User: How does a binder grip a surface that mixes exposed hydrophobic side chains with hydroxyls, backbone groups and charges? The target is ribosome-binding factor A from Clostridium botulinum, and the binder has 92 residues.

Target: MAKYRAGRINEEVKKEVSNIIHNDIKDPRLSAMVSVTDVNVTKDLKYAKVYVSIFGNEKAKEESLQALKSSVGFIRKEVGRRVKLRNTPEVIIEVDNSIERGMHIDELLHSIKENESNDN

Starting binder: HSPAEDEEKKRAIILASMKILEFVFKKYPELKEDLSVDEVKRELKEALEKAPLKEMEEVTKKFLKRKFKNYINAFILLKFLIMEAIEKLMNN

In silico complex, binder last:
Amino acid sequence: MAKYRAGRINEEVKKEVSNIIHNDIKDPRLSAMVSVTDVNVTKDLKYAKVYVSIFGNEKAKEESLQALKSSVGFIRKEVGRRVKLRNTPEVIIEVDNSIERGMHIDELLHSIKENESNDN
Amino acid sequence: HSPAEDEEKKRAIILASMKILEFVFKKYPELKEDLSVDEVKRELKEALEKAPLKEMEEVTKKFLKRKFKNYINAFILLKFLIMEAIEKLMNN
């Protein structure tokens, strides 16, 4: 019987998936930097949607995504061992593009330069 | 590279870092359990103000690694965004 409320399950799975991705996956295709932005475990515990942002050139991003997708079985096994859920969810890797939509470095730097000109 | 240009670039790096910190704290609200965005902004600003322009990358990397050691996802995002800003400002 699960002892966690739904919000706590998401947080615990996110914590452990983040650790597994950064420390335990040995696939050499996982060459890009990966940030886990969110985890959503379905209420029936069948699926854990793991949202990731991947940083690097396009080849490194594609290879890293494939490494993560091929590792979902390993990730699920480790989550089941670490989080102690009665039913261990299947892991689904989803790409999160919200960083790229929410932070535009060139626009930020342009805005800073315009403000410096206006201060005189 | 004149001293005035260096100080202008340092100021731009600091301002960009402050905005990036605000963005990342919104993206990872769990940071607020242990960290204050205002205190982290103040500490990074002070560290960067003390360092010469050529050390901006090293000072930032060391600060982020120490401050965000328990928040790997936020550390990765901060490092990527702030290093991109520094690289663009130092190369132009």

Advisor: It has to cover the greasy patches while giving partners to the polar groups it shields from water. All structures and binding effects here are computed, with no experimental measurement behind them.

User: Substitutions are always in the binder, and the residues they touch are the target's. Is alanine 12 to histidine with leucine 77 to tryptophan an upgrade? Ala12 grazes Ile112 and Glu116; Leu77 rests on Phe55 and Ile99.

Advisor: No, more of a predicted sidegrade, so the start remains the parent, the design we build on. His12 meets Ile112 and Lys113 and hydrogen-bonds to Glu116, while Trp77 adds Ser53 and Glu100. Extra contact need not bring a gain.

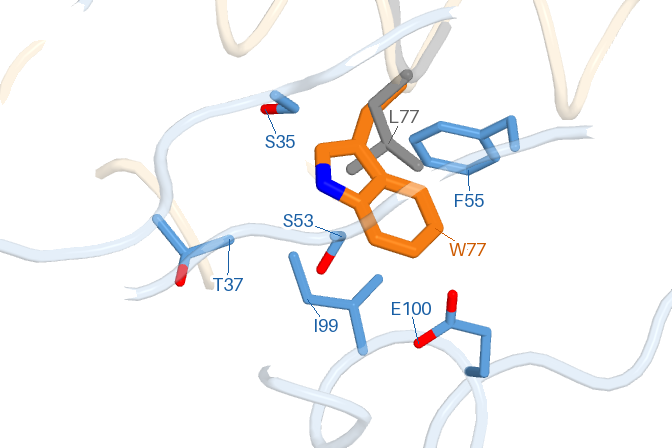
Leucine 77 to tryptophan near target Phe55 and Ile99, with the old side chain gray, the new one orange and target residues blue. Each close-up shows one of several predicted models, with close polar atoms joined by dashes; the text follows the consensus of the predictions, so the two can differ.

User: Would lysine 19 to valine with tyrosine 28 to isoleucine raise or lower binding? Lys19 lies against Leu108; Tyr28 touches Thr37 and hydrogen-bonds to Ser35.

Advisor: Neither; predicted binding is about unchanged, and the parent stays. Val19 keeps Leu108, while Ile28 only brushes Lys14, suggesting that the tyrosine's contacts are dispensable.

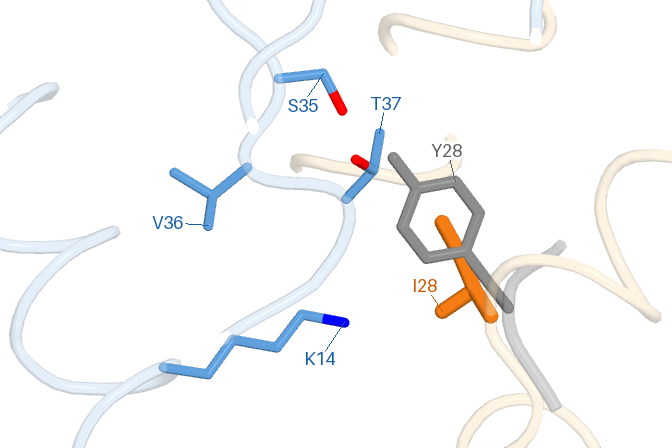
Tyrosine 28 to isoleucine, with target Lys14, Ser35 and Thr37.

User: Does glutamate 8 to arginine with leucine 89 to valine compromise recognition? Glu8, in helix 1, sits near Glu116; Leu89, in helix 5, touches Leu109.

Advisor: No, predicted recognition improves, and this mutant becomes the parent. Arg8 skims Lys113 and Glu116, and Val89 keeps Leu109. Relieving repulsion between the glutamates is a plausible reason, though neither substitution is isolated.

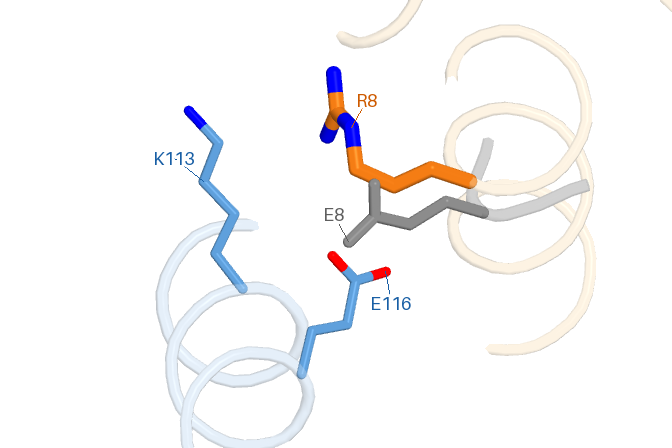
Glutamate 8 to arginine, with target Lys113 and Glu116.

User: Estimate whether arginine 8 to lysine, at that light contact with Lys113 and Glu116, improves, impairs or maintains binding.

Advisor: It is expected to maintain it, so arginine stays. Lys8 just reaches Glu116, and either positive side chain seems acceptable.

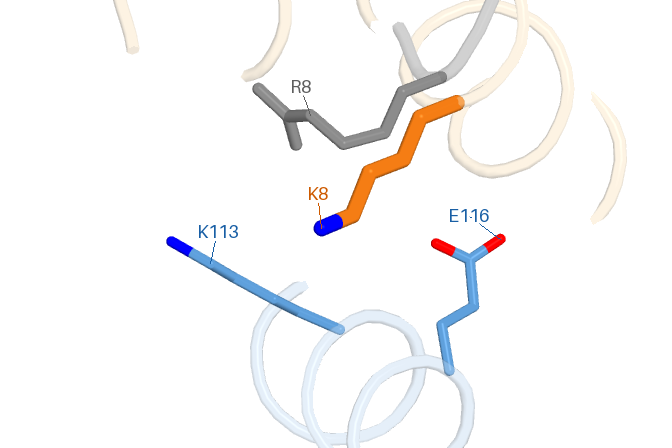
Arginine 8 to lysine, with target Lys113 and Glu116.

User: Would tyrosine 28 to phenylalanine with phenylalanine 80 to tyrosine help or hurt? Tyr28 meets Ser35 and Thr37 from a loop; Phe80 leans on Phe55.

Advisor: Neither, really, by prediction, and the pair is dropped. Phe28 keeps Thr37 without the Ser35 hydrogen bond, and Tyr80 touches Met33 and Phe55. The retained rings may preserve enough packing.

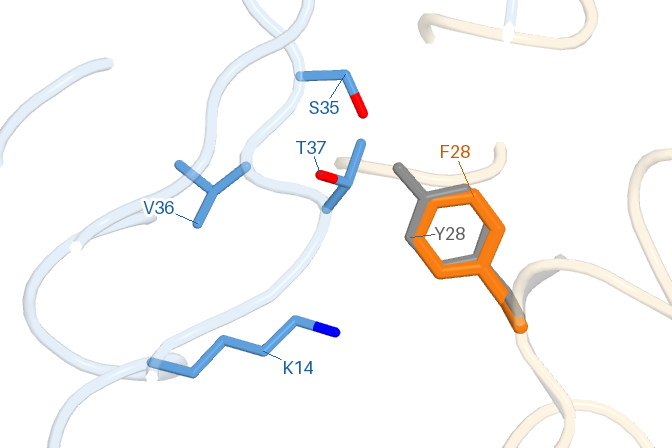
Tyrosine 28 to phenylalanine, with target Ser35 and Thr37.

User: Is alanine 16 to isoleucine with glutamate 30 to tyrosine an upgrade? Ala16 sits against Leu108; Glu30 forms a salt bridge with Lys14.

Advisor: No, a large predicted downgrade, so the parent stands. The mutant cannot be placed reliably on the target, leaving no contacts to interpret. Crowding at position 16 or losing the salt bridge could be responsible.

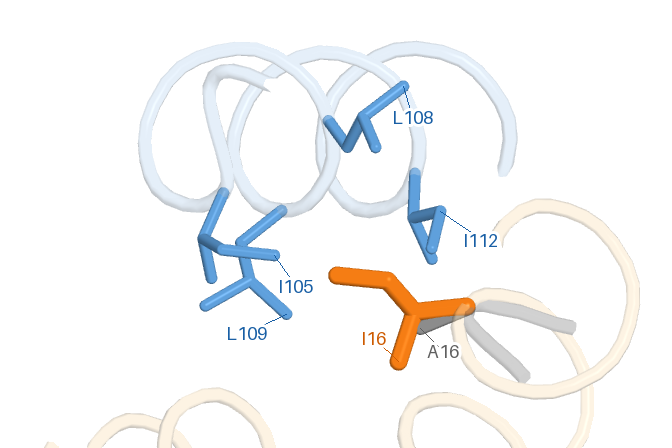
Alanine 16 to isoleucine, with target Ile105, Leu108, Leu109 and Ile112.

User: Would phenylalanine 80 to tyrosine alone, at the Phe55 contact, raise or lower binding?

Advisor: Neither; computed binding stays level, and phenylalanine remains. Tyr80 still rests on Phe55, so the hydroxyl apparently adds little.

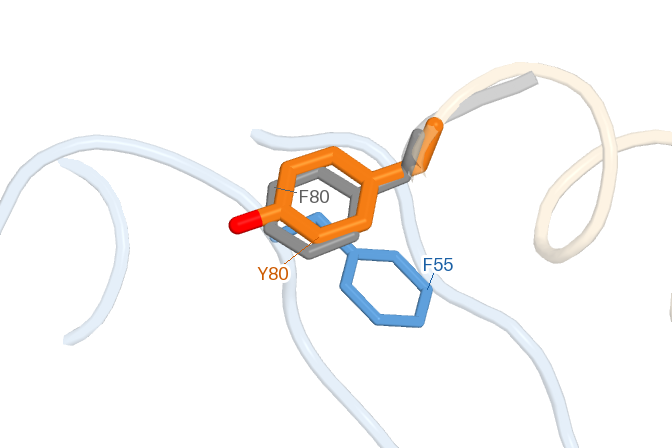
Phenylalanine 80 to tyrosine, with target Phe55.

User: Does leucine 77 to valine with asparagine 92 to glutamine compromise recognition? Leu77 contacts Phe55 and Ile99; the terminal Asn92 grazes Lys113.

Advisor: No, predicted recognition improves greatly, making this the parent. Val77 keeps both partners, and Gln92 has no lasting contact. The contacts don't explain so large a gain, and the credit cannot be divided.

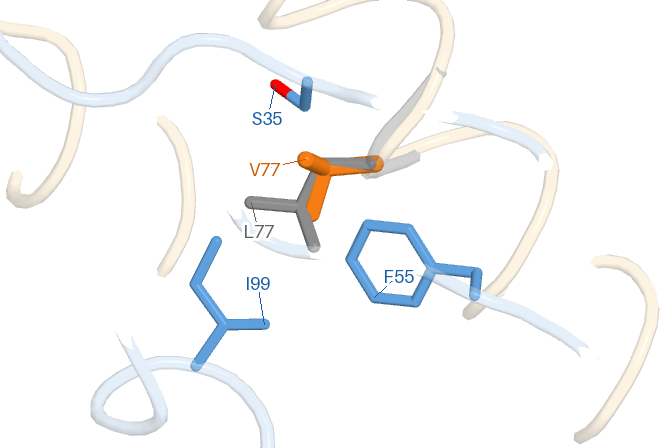
Leucine 77 to valine, with target Ser35, Phe55 and Ile99.

User: Estimate the effect of phenylalanine 23 to tyrosine with isoleucine 76 to methionine. Phe23 covers Ile99, Gly102 and Met103; Ile76 touches His22, Met33, Ser35 and Phe55.

Advisor: The pair is expected to impair binding severely and is dropped. Tyr23 keeps its partners and hydrogen-bonds to the Ser98 backbone, but Met76 retains only Met33. Binder Lys27 also loses its salt bridge to target Asp96. Lost packing at 76 may matter, though this mutant alone cannot show that.

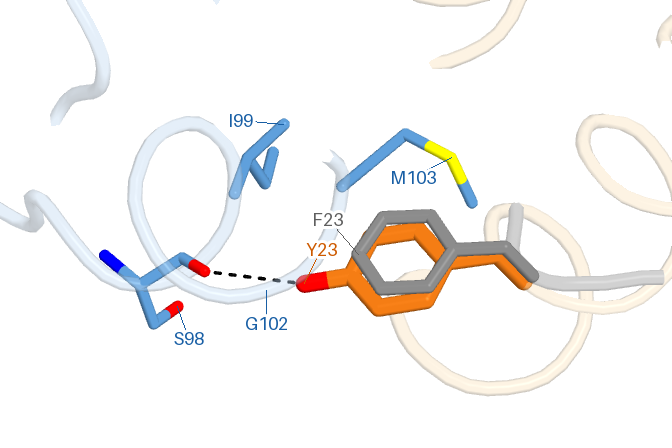
Phenylalanine 23 to tyrosine, with target Ser98, Ile99, Gly102 and Met103.

User: Would tyrosine 28 to leucine, where the ring meets Ser35 and Thr37, help or hurt?

Advisor: Neither, really, in the predictions, so tyrosine stays. Leu28 keeps Thr37, while the Ser35 hydrogen bond and binder Lys27's bridge to Asp96 disappear. Neither link appears essential.

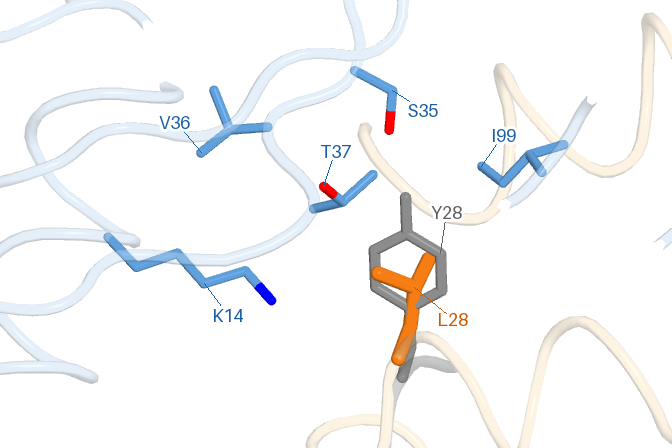
Tyrosine 28 to leucine, with target Ser35, Thr37 and Ile99.

User: Is leucine 15 to tryptophan an upgrade? Leu15, in helix 1, touches Ile112.

Advisor: No, a predicted sidegrade, leaving the parent in place. Trp15 also touches only Ile112, so its extra bulk probably finds little to cover.

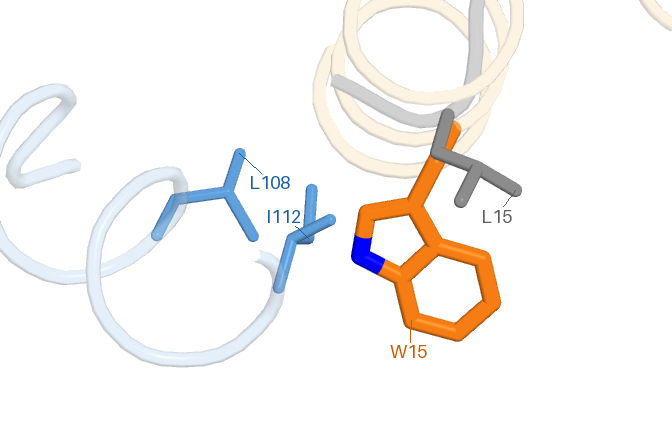
Leucine 15 to tryptophan, with target Leu108 and Ile112.

User: Would alanine 74 to glutamate raise or lower binding? Ala74, in helix 5, scarcely reaches Ser35.

Advisor: Lower it slightly, by prediction, so alanine stays. Glu74 only brushes Lys14. Binder Lys27 and Tyr28 lose their links to Asp96 and Ser35, but the Leu28 mutant tolerates those losses, so the cause is unclear.

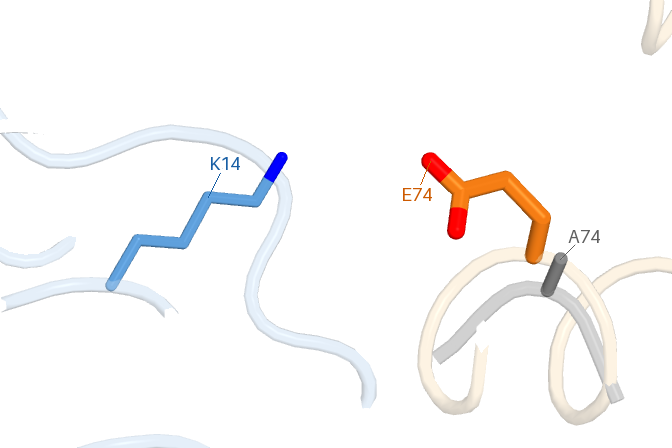
Alanine 74 to glutamate, with target Lys14.

User: Does asparagine 73 to aspartate compromise recognition? Asn73 hydrogen-bonds to Ser18 and lies against strand residues Ser35 and Val36, with hydrogen bonds involving backbone groups.

Advisor: No, predicted recognition improves slightly, and this becomes the parent. Asp73 keeps those bonds and adds one to His22, although binder Ile76 loses touch with His22 and Ser35. A carboxylate, a good hydrogen-bond acceptor, may suit this polar cluster better.

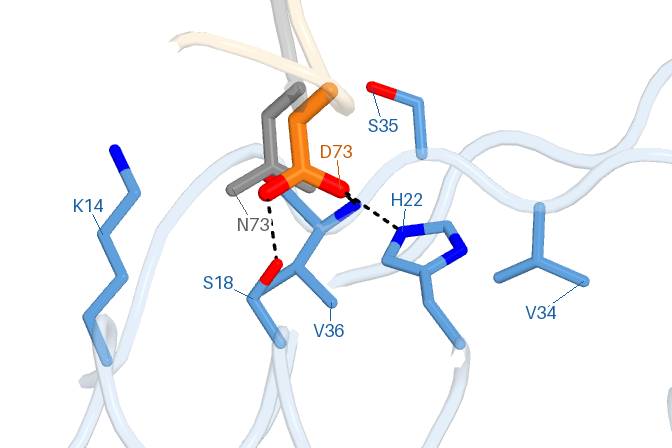
Asparagine 73 to aspartate, with target Ser18, His22, Ser35 and Val36.

User: Estimate the effect of isoleucine 76 to histidine. Ile76 now rests on Met33 and Phe55.

Advisor: It is expected to impair binding, so isoleucine stays. His76 touches His22 and Met33 but misses Phe55, as Met76 does. That shared loss suggests that hydrophobic contact with Phe55 matters.

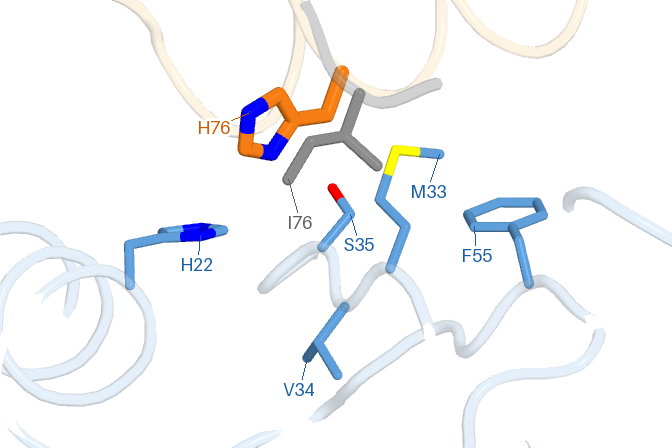
Isoleucine 76 to histidine, with target His22, Met33 and Phe55.

User: Would phenylalanine 23 to tyrosine alone help or hurt? Phe23 still covers Ile99, Gly102 and Met103.

Advisor: Neither, really, as modelled, and the parent is kept. Tyr23 again adds the Ser98 backbone bond without evident benefit. This points to Met76 as the likelier liability in the earlier pair, although the parent has since changed.

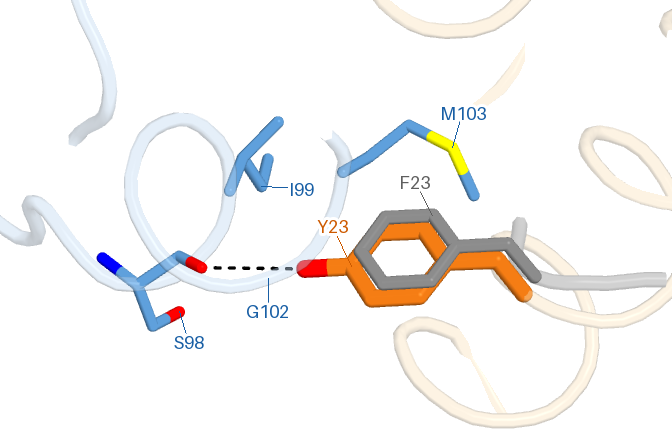
Phenylalanine 23 to tyrosine, with target Ser98, Ile99, Gly102 and Met103.

User: Is alanine 12 to isoleucine an upgrade? Ala12 makes only glancing contact with Ile112.

Advisor: Yes, a slight predicted upgrade, and it is carried forward. Ile12 settles against Ile112 and Lys113, binder Arg8 forms a salt bridge with Glu116, and binder Gln92 hydrogen-bonds to Lys113. Nonpolar packing may be what helps, since histidine reaches the same residues without a gain, albeit alongside Trp77.

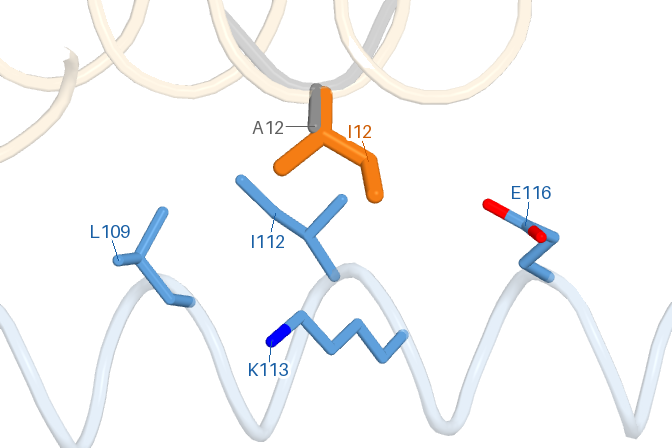
Alanine 12 to isoleucine, with target Ile112, Lys113 and Glu116.

User: Which design is best overall?

Advisor: The one carrying Arg8, Ile12, Asp73, Val77, Val89 and Gln92. It is predicted to bind far better than the start, with a confidently modelled interface.

Its sequence: HSPAEDERKKRIIILASMKILEFVFKKYPELKEDLSVDEVKRELKEALEKAPLKEMEEVTKKFLKRKFKNYIDAFIVLKFLIMEAIEKVMNQ

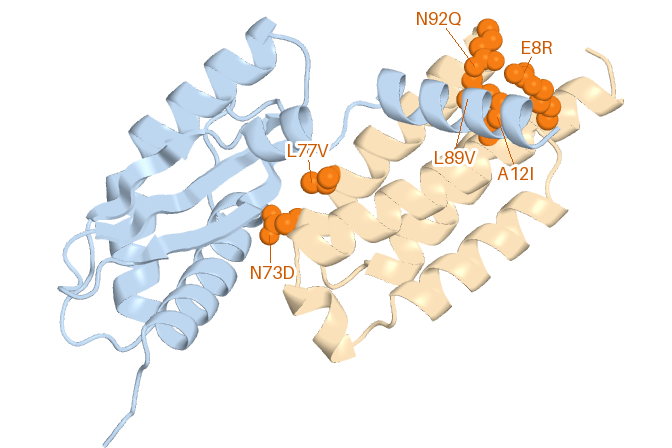
The whole final complex, with the target pale blue, the binder pale orange and side chains that differ from the start as orange spheres.

User: What does this target want from a binder?

Advisor: The predictions favor hydrophobic cover from two helices. In binder helix 1, Ile12, Leu15, Ala16, Ile20 and an aromatic ring at 23 follow the target from Ile99 to Ile112. In helix 5, Ile76, Val77 and a ring at 80 gather around target Phe55, while Leu81 and Val89 cover target Met103, Ile105 and Leu109. Both valines are supported only as parts of pairs, and positions 20 and 81 are untested.

Around that core, they slightly favor aspartate at 73, facing target Ser18 and His22, and appear to prefer a positive side chain at 8, near target Glu116. Position 28 is tolerant, and extra bulk at 15 or hydroxyls at 23 and 80 offer no clear gain. They disfavor histidine and probably methionine at 76, the combination of Ile16 and Tyr30, and, mildly, glutamate at 74.